Scientist: The target is the flagellar protein FlgN, from the Terrabacteria group, possibly just one domain of it: MHMGSTAGQLRQILERELAIHRELLRLARSRHLLLKQGRFDEAADLAVLEAAYIVTLRELEARRRQLRHKTSTTVPDVATFTRQIATLVRGLGAVERANRTLWSERVLAPALAAIASASTSQAQARLN

The starting design is a 64-residue minibinder: MKTKKEIKKKVRKIVMKIMDVFIAAYDAFDSNEDDDDEDALDVIYNARDKLFDSFEDEFREILK

Folding the sequences together gives this model.
């Protein structure tokens, strides 16, 4: 009786973890589009929502570990949830790696070039 | 004294850290091909949380 209830709770937690990973991927894809459009502050602002989701994920994961430790019960669909989450983690990482490349090219590289130009101009002024 | 410009600068620093968190989680999975094991979720935990712990205070300030 309680084993079915515990399995139900574990399943519900995994469903929430899966849903949050889907939202994180959606946000990462939104960042990609914003970066391609040159909307860099909007792309960066998504980090606030992503951080809130990470905090929620950590809370869910801790609850799942505690419930799982308390019983030896295996949720029947764990492999399915794990595979779906793994797929989303791979997609999320791939998109964010592309985003990091765009960020480096379009935000960081110009900032570093401006710093280097200022240093060169300073050195040139001293020679004069 | 905090300004809107200072808050924007912090958000810009955080976005790279967030992207790195998700890349680190991916790299942890990429080195482990077993993706239907619940222990694979623990690998995601460890990689993601290790990076997130290093700047959690910054994230929590932004969430206020």
């Amino acid at each position: 009786m309680h084993m079915g209830s515990t399995a139900g709770q574990l399943r519900q937690i995994l469903e929430r973890e899966l849903a949050i990973h889907r939202e994180l991927l959606r946000l990462a894809r939104s960042r990609h589009l914003l970066l391609k459009q040159g909307r860099f502050d909007e792309a960066a602002d998504l980090a606030v929502l992503e951080a809130a989701y990470i905090v929620t994920l950590r809370e869910l994961e801790a609850r799942r570990r505690q419930l799982r430790h308390k019983t030896s019960t295996t949720v029947p669909d764990v492999a399915t949830f794990t595979r779906q989450i793994a797929t989303l983690v791979r997609g999320l990482g791939a998109v964010e790696r592309a985003n990091r490349t765009l960020w480096s090219e379009r935000v960081l590289a110009p900032a570093l070039a401006a710093i280097a130009s200022a240093s060169t101009s300073q050195a040139q002024a001293r020679l004069n | 004294m905090k300004t809107k410009k200072e808050i924007k600068k912090k958000v810009r620093k955080i976005v790279m850290k967030i992207m790195d968190v998700f890349i680190a989680a991916y790299d942890a999975f990429d080195s482990n091909e077993d993706d239907d094991d619940e222990d694979a979720l623990d690998v995601i935990y460890n990689a993601r949380d290790k990076l997130f712990d290093s700047f959690e205070d910054e994230f929590r300030e932004i969430l206020k």

How does it sit?

Colleague: Its two helices lie against the target's helices. The first runs along target W103, R100 and E96, and the second passes target R58 and E61. All structures here are computed, and every statement about binding comes from a prediction, not a measurement. Each trial mutates the best design so far, the template.

Scientist: The first trial is M16L+E56H. Binder M16 touches target R100, W103 and L108, and E56 forms a salt bridge with R58. What happens?

Colleague: The design is far less likely to bind, by the model. L16 reaches only W103, and H56 has no steady partner. Shorter reach and the lost charge pair may both contribute.

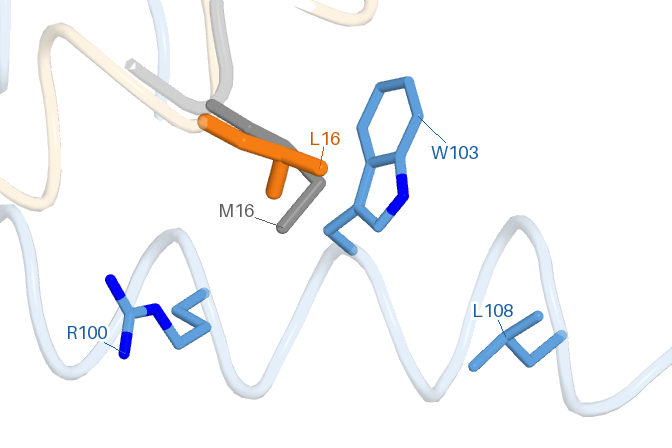
M16L beside target R100, W103 and L108, with the old side chain gray, the new one orange and target residues blue. Only one of the repeated predictions is pictured each time, with dashes for its possible hydrogen bonds; the text follows the consensus of the predictions, so the two can differ.

Scientist: What about F22Q+F52L? Binder F22 lies among target L24, E50, I54, L92 and E96, while F52 meets I54, V55 and R58.

Colleague: The pair is predicted to stabilize the complex and becomes the template. Q22 keeps L92 and E96, and L52 keeps I54 and R58. Both touch less, so perhaps smaller side chains let the helices settle, though neither mutation is isolated.

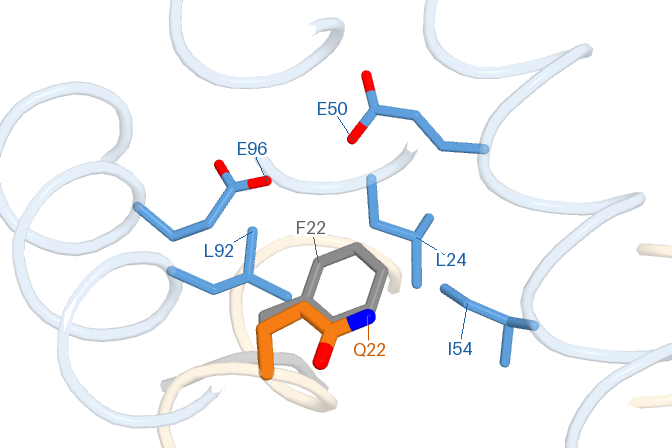
F22Q with target L24, E50, I54, L92 and E96.

Scientist: Next is I23V+Y45R. Binder I23 rests against target E96, R97 and R100. Y45 now hydrogen-bonds to target E17 and touches L57 and E61.

Colleague: This is predicted to destabilize the complex greatly. V23 keeps its partners, while R45 lies against E61 and the like-charged R65. Binder D42 also loses a salt bridge to R65. The cost cannot be assigned to either mutation alone.

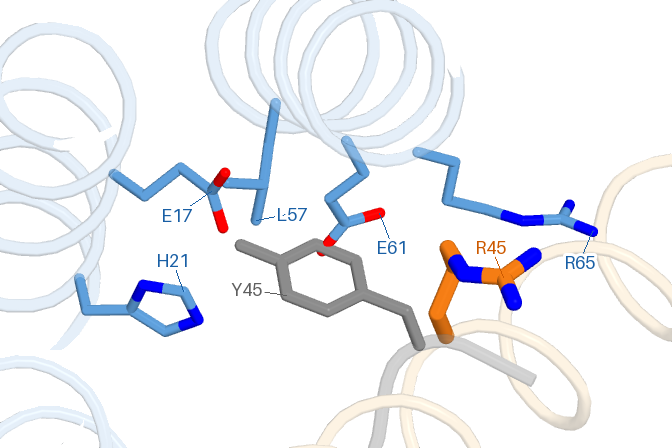
Y45R with target E17, H21, L57, E61 and R65.

Scientist: And I23V+V43I+E56L? Position 23 is as before, binder V43 has no steady contact, and E56 touches target V55 and pairs with R58.

Colleague: By the model, it is less likely to bind. V23 keeps its neighbors, I43 gains none, and L56 retains only V55. Both replacements of E56 give up the R58 salt bridge, which suggests the acid is useful.

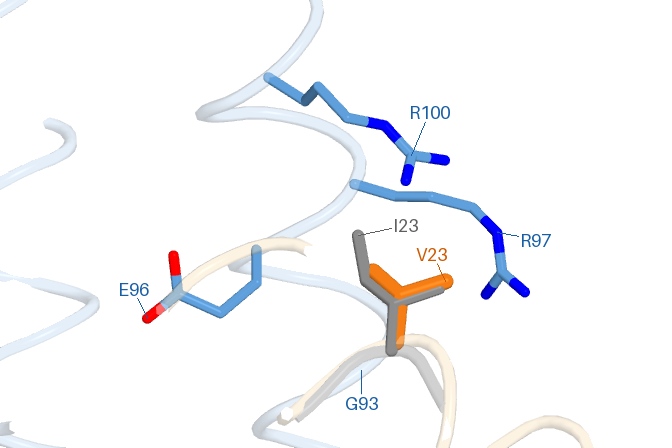
I23V with target G93, E96, R97 and R100.

Scientist: How does K10R+K13T+I44F fare? Neither lysine steadily contacts the target, and binder I44 leans on target V89.

Colleague: It is predicted to destabilize the complex. R10 and T13 stay clear, and F44 still meets V89. Binder M16, I18 and M19 each lose a contact, but the mutated sites offer no clear explanation.

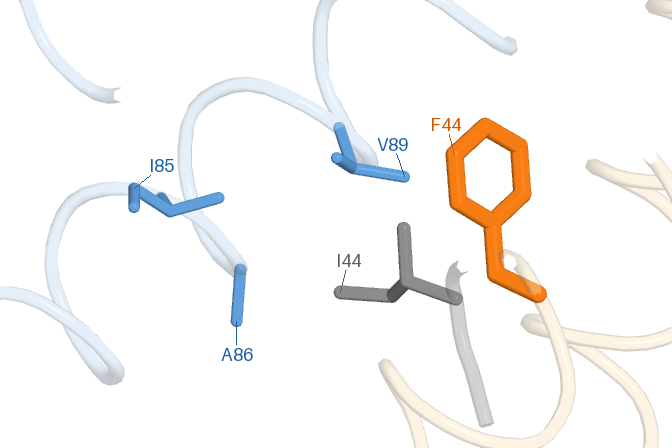
I44F with target I85, A86 and V89.

Scientist: Take K8M+D35N+R48L. Binder K8 pairs with target D41, loop residue D35 pairs with R90 and touches A86, and R48 hydrogen-bonds to H21.

Colleague: The model makes binding much less likely. M8 touches D41 without a charge pair, N35 lets go, and L48 meets I54 and L57. The new hydrophobic contacts apparently cannot repay the polar ones lost.

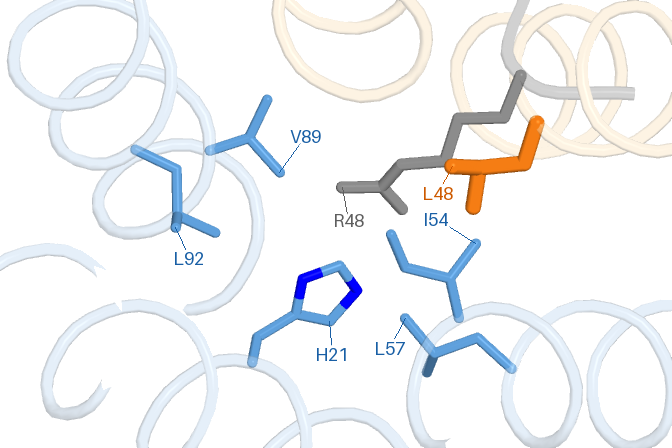
R48L with target H21, I54, L57, V89 and L92.

Scientist: Then A25D+D37E+L63I. Binder A25 grazes target V89, D37 grazes T82, and L63 sits against V48 and A52.

Colleague: A large destabilization is predicted. D25 and E37 remain marginal, while I63 shifts to A51, A52 and V55. An acid near nonpolar V89 may be costly, since a charge is hard to shelter from water without a partner.

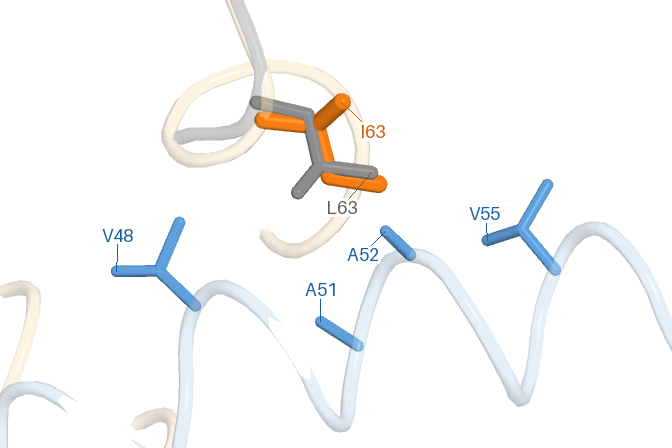
L63I with target V48, A51, A52 and V55.

Scientist: What of V15Y+Y45H? Binder V15 contacts target A44 and W103, and Y45 still has E17, L57 and E61.

Colleague: That design is less likely to bind, by the model. Y15 adds A47 and a hydrogen bond to R31, while H45 leaves E17 and L57 and hydrogen-bonds to E61 and R65. New hydrogen bonds evidently guarantee nothing, and the tyrosine may crowd its site.

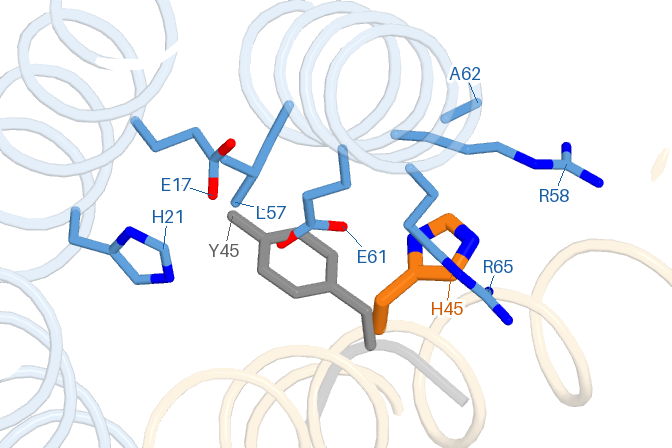
Y45H with target E17, H21, L57, R58, E61, A62 and R65.

Scientist: Now I18F+D36S+I44F. Binder I18 nestles among target A47, E50, A51 and I54, D36 pairs with R83, and I44 meets V89.

Colleague: Predicted stability is about unchanged, so the template stays. F18 only brushes I54, S36 loses its partner, and F44 keeps V89. The binder shifts, and its R12 finds a salt bridge to target D45, which may help offset the losses.

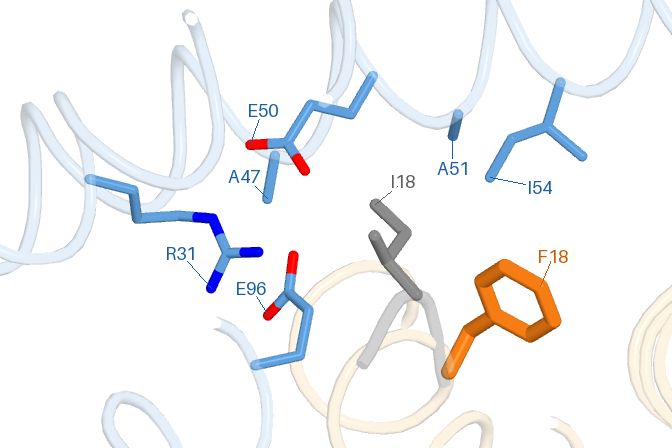
I18F with target R31, A47, E50, A51, I54 and E96.

Scientist: And M19S+I62K? Binder M19 spans target E96, N99, R100 and W103, and I62 touches V48.

Colleague: The model finds it about as likely to bind, and it is not kept. S19 hydrogen-bonds to E96 and still touches R100, while K62 has no steady contact. Binder R12 gains contacts with target V107 and L108, possibly compensating.

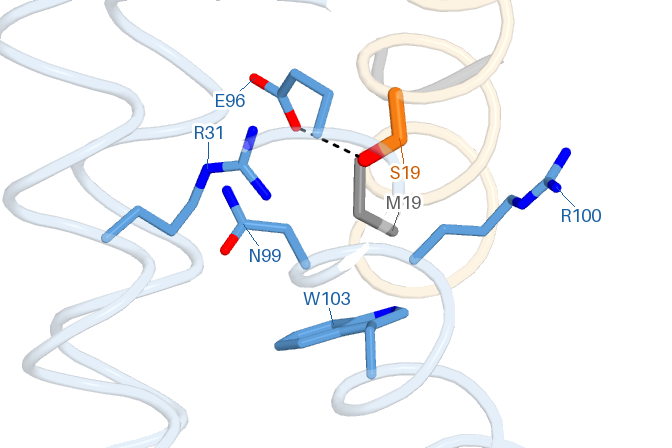
M19S with target R31, E96, N99, R100 and W103.

Scientist: Consider V11I+I23V. Binder V11 contacts target A44 and V48, and I23 has E96, R97 and R100.

Colleague: These mutations are predicted to destabilize the complex. I11 keeps only A44, and V23 keeps the same partners. Every trial with I23V loses ground, hinting that isoleucine fills this site better, although the mutation never appears alone.

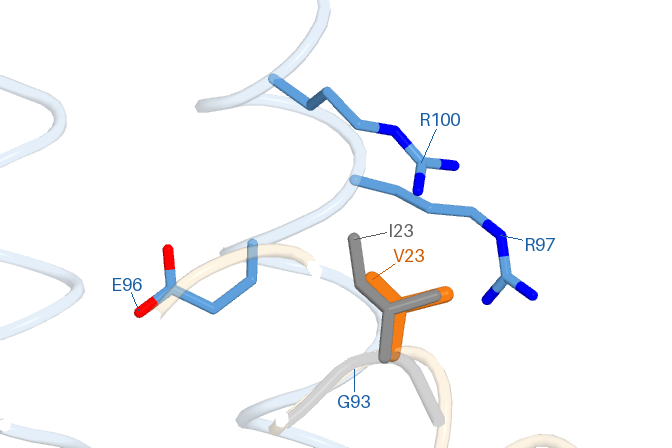
I23V with target G93, E96, R97 and R100.

Scientist: What about D30I+D37V+Y45R? Binder D30 has no steady contact, D37 skims target T82, and Y45 has E17, L57 and E61.

Colleague: This design is more likely to bind, by the model, and becomes the template. I30 stays clear, V37 settles against T82, and R45 again meets E61 and R65. Binder R48 gains a salt bridge to E61. Valine may suit threonine's methyl group, and removing acids may ease repulsion within the binder's acidic stretch. Y45R also appears in a large loss, so its company seems to matter.

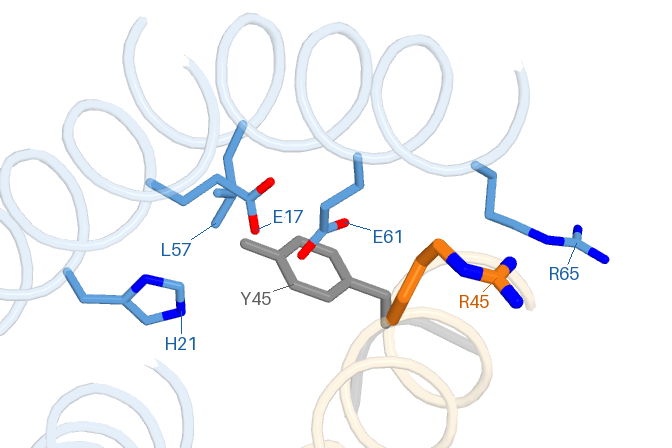
Y45R with target E17, H21, L57, E61 and R65.

Scientist: Next, M19Y+Q22W+F59I. Binder M19 spans target E96, N99, R100 and W103, Q22 touches L92 and E96, and F59 covers A51 and I54.

Colleague: The prediction is a strongly destabilized complex. Y19 lies against E50 and E96, W22 reaches L24, I54, V89 and L92, and I59 just brushes V55. Binder R12, V15 and M16 lose contacts, suggesting that the added rings displace the first helix.

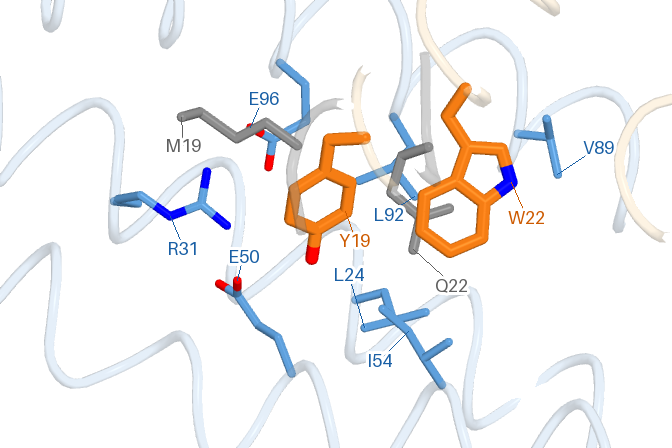
M19Y and Q22W with target L24, R31, E50, I54, V89, L92 and E96.

Scientist: And D42E+F59V? Binder D42 only skirts target R64, R65 and R68, while F59 covers A51 and I54.

Colleague: Little change in stability is predicted, and the template stands. The longer E42 forms a salt bridge with R65, while V59 hardly reaches A51 and V55. A gain and a loss may cancel.

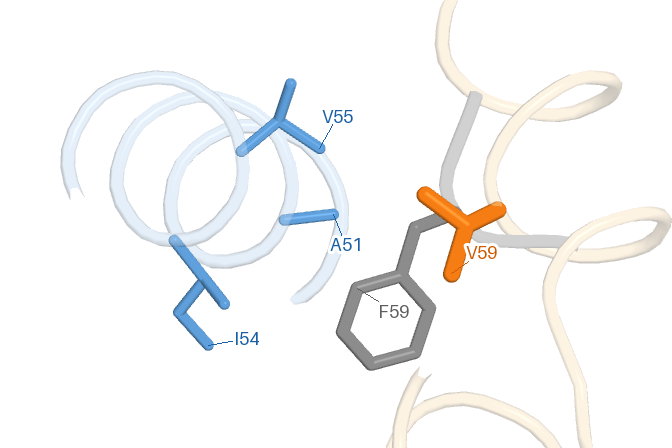
F59V with target A51, I54 and V55.

Scientist: How about I18K+A25M+D42E? Binder I18 sits among target A47, E50, A51 and I54, A25 grazes V89, and D42 skirts those arginines.

Colleague: It is far less likely to bind, by the model, which cannot place the binder reliably enough to read contacts. Lysine in a largely nonpolar site is one suspect, and extra bulk at 25 is another.

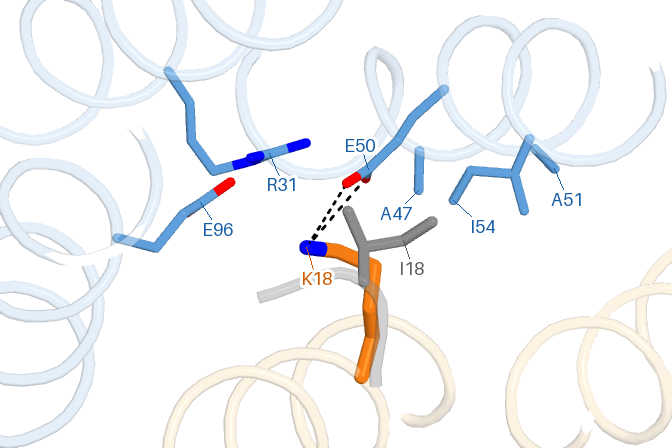
I18K with target R31, A47, E50, A51, I54 and E96.

Scientist: Then V11T+I14V+D42E. Binder V11 touches target A44, I14 touches A47, and D42 again falls short of the arginines.

Colleague: The combination is predicted to stabilize the complex and becomes the template. T11 keeps A44, V14 eases away from A47, and E42 pairs with R65. That salt bridge, here with F59 retained, is a plausible contributor, though the mutations are not separated.

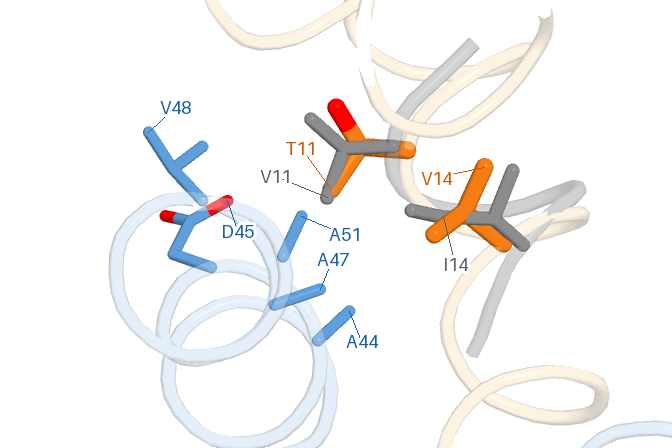
V11T and I14V with target A44, D45, A47, V48 and A51.

Scientist: What does I44F+E58K do? Binder I44 leans on target V89, and binder E58 has no steady contact.

Colleague: Binding becomes less likely, by the model. F44 keeps V89, and K58 finds no partner. Binder I18, Q22 and L41 each lose a contact, so the ring may nudge the helices, but the cause is unclear.

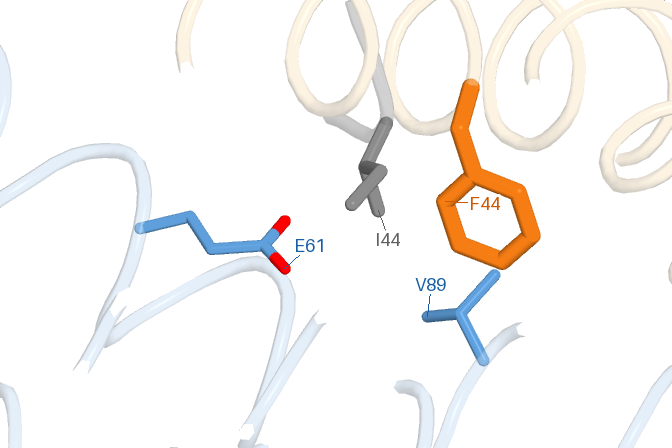
I44F with target E61 and V89.

Scientist: Which design is best overall?

Colleague: The one carrying F22Q+F52L, D30I+D37V+Y45R and V11T+I14V+D42E. By the model, it is far more likely to bind than the start, and its interface is predicted with confidence.

Its sequence is: MKTKKEIKKKTRKVVMKIMDVQIAAYDAFISNEDDDVEDALEVIRNARDKLLDSFEDEFREILK

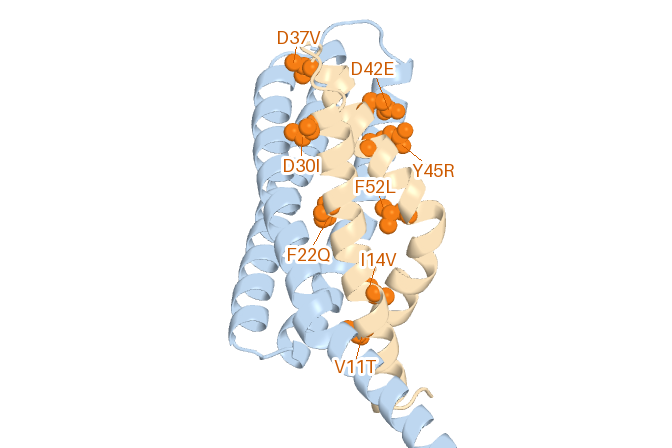
The final complex, with the target pale blue, the binder pale orange and side chains that differ from the start as orange spheres.

Scientist: So what does this target want from a binder?

Colleague: The predictions favor moderately sized nonpolar side chains along the first helix: V15 and M16 against target W103, I18 by A47 and A51, and I23 along R97 and R100. On the second helix they favor V37 at target T82, I44 at V89, L52 and F59 near I54, and L63 by V48 and A52. Glutamine at 22 appears in the best design, while serine at 19 seems tolerated.

Around these they favor complementary charges: binder K8 and R12 for target D41, R48 for E61, E42 for R65, and D49, D53 and E56 for R58. They disfavor designs with large rings at 15, 19 and 22, charges at 18 or 25, or no acid at 56. Since the mutations come in groups, each single-position preference remains an inference.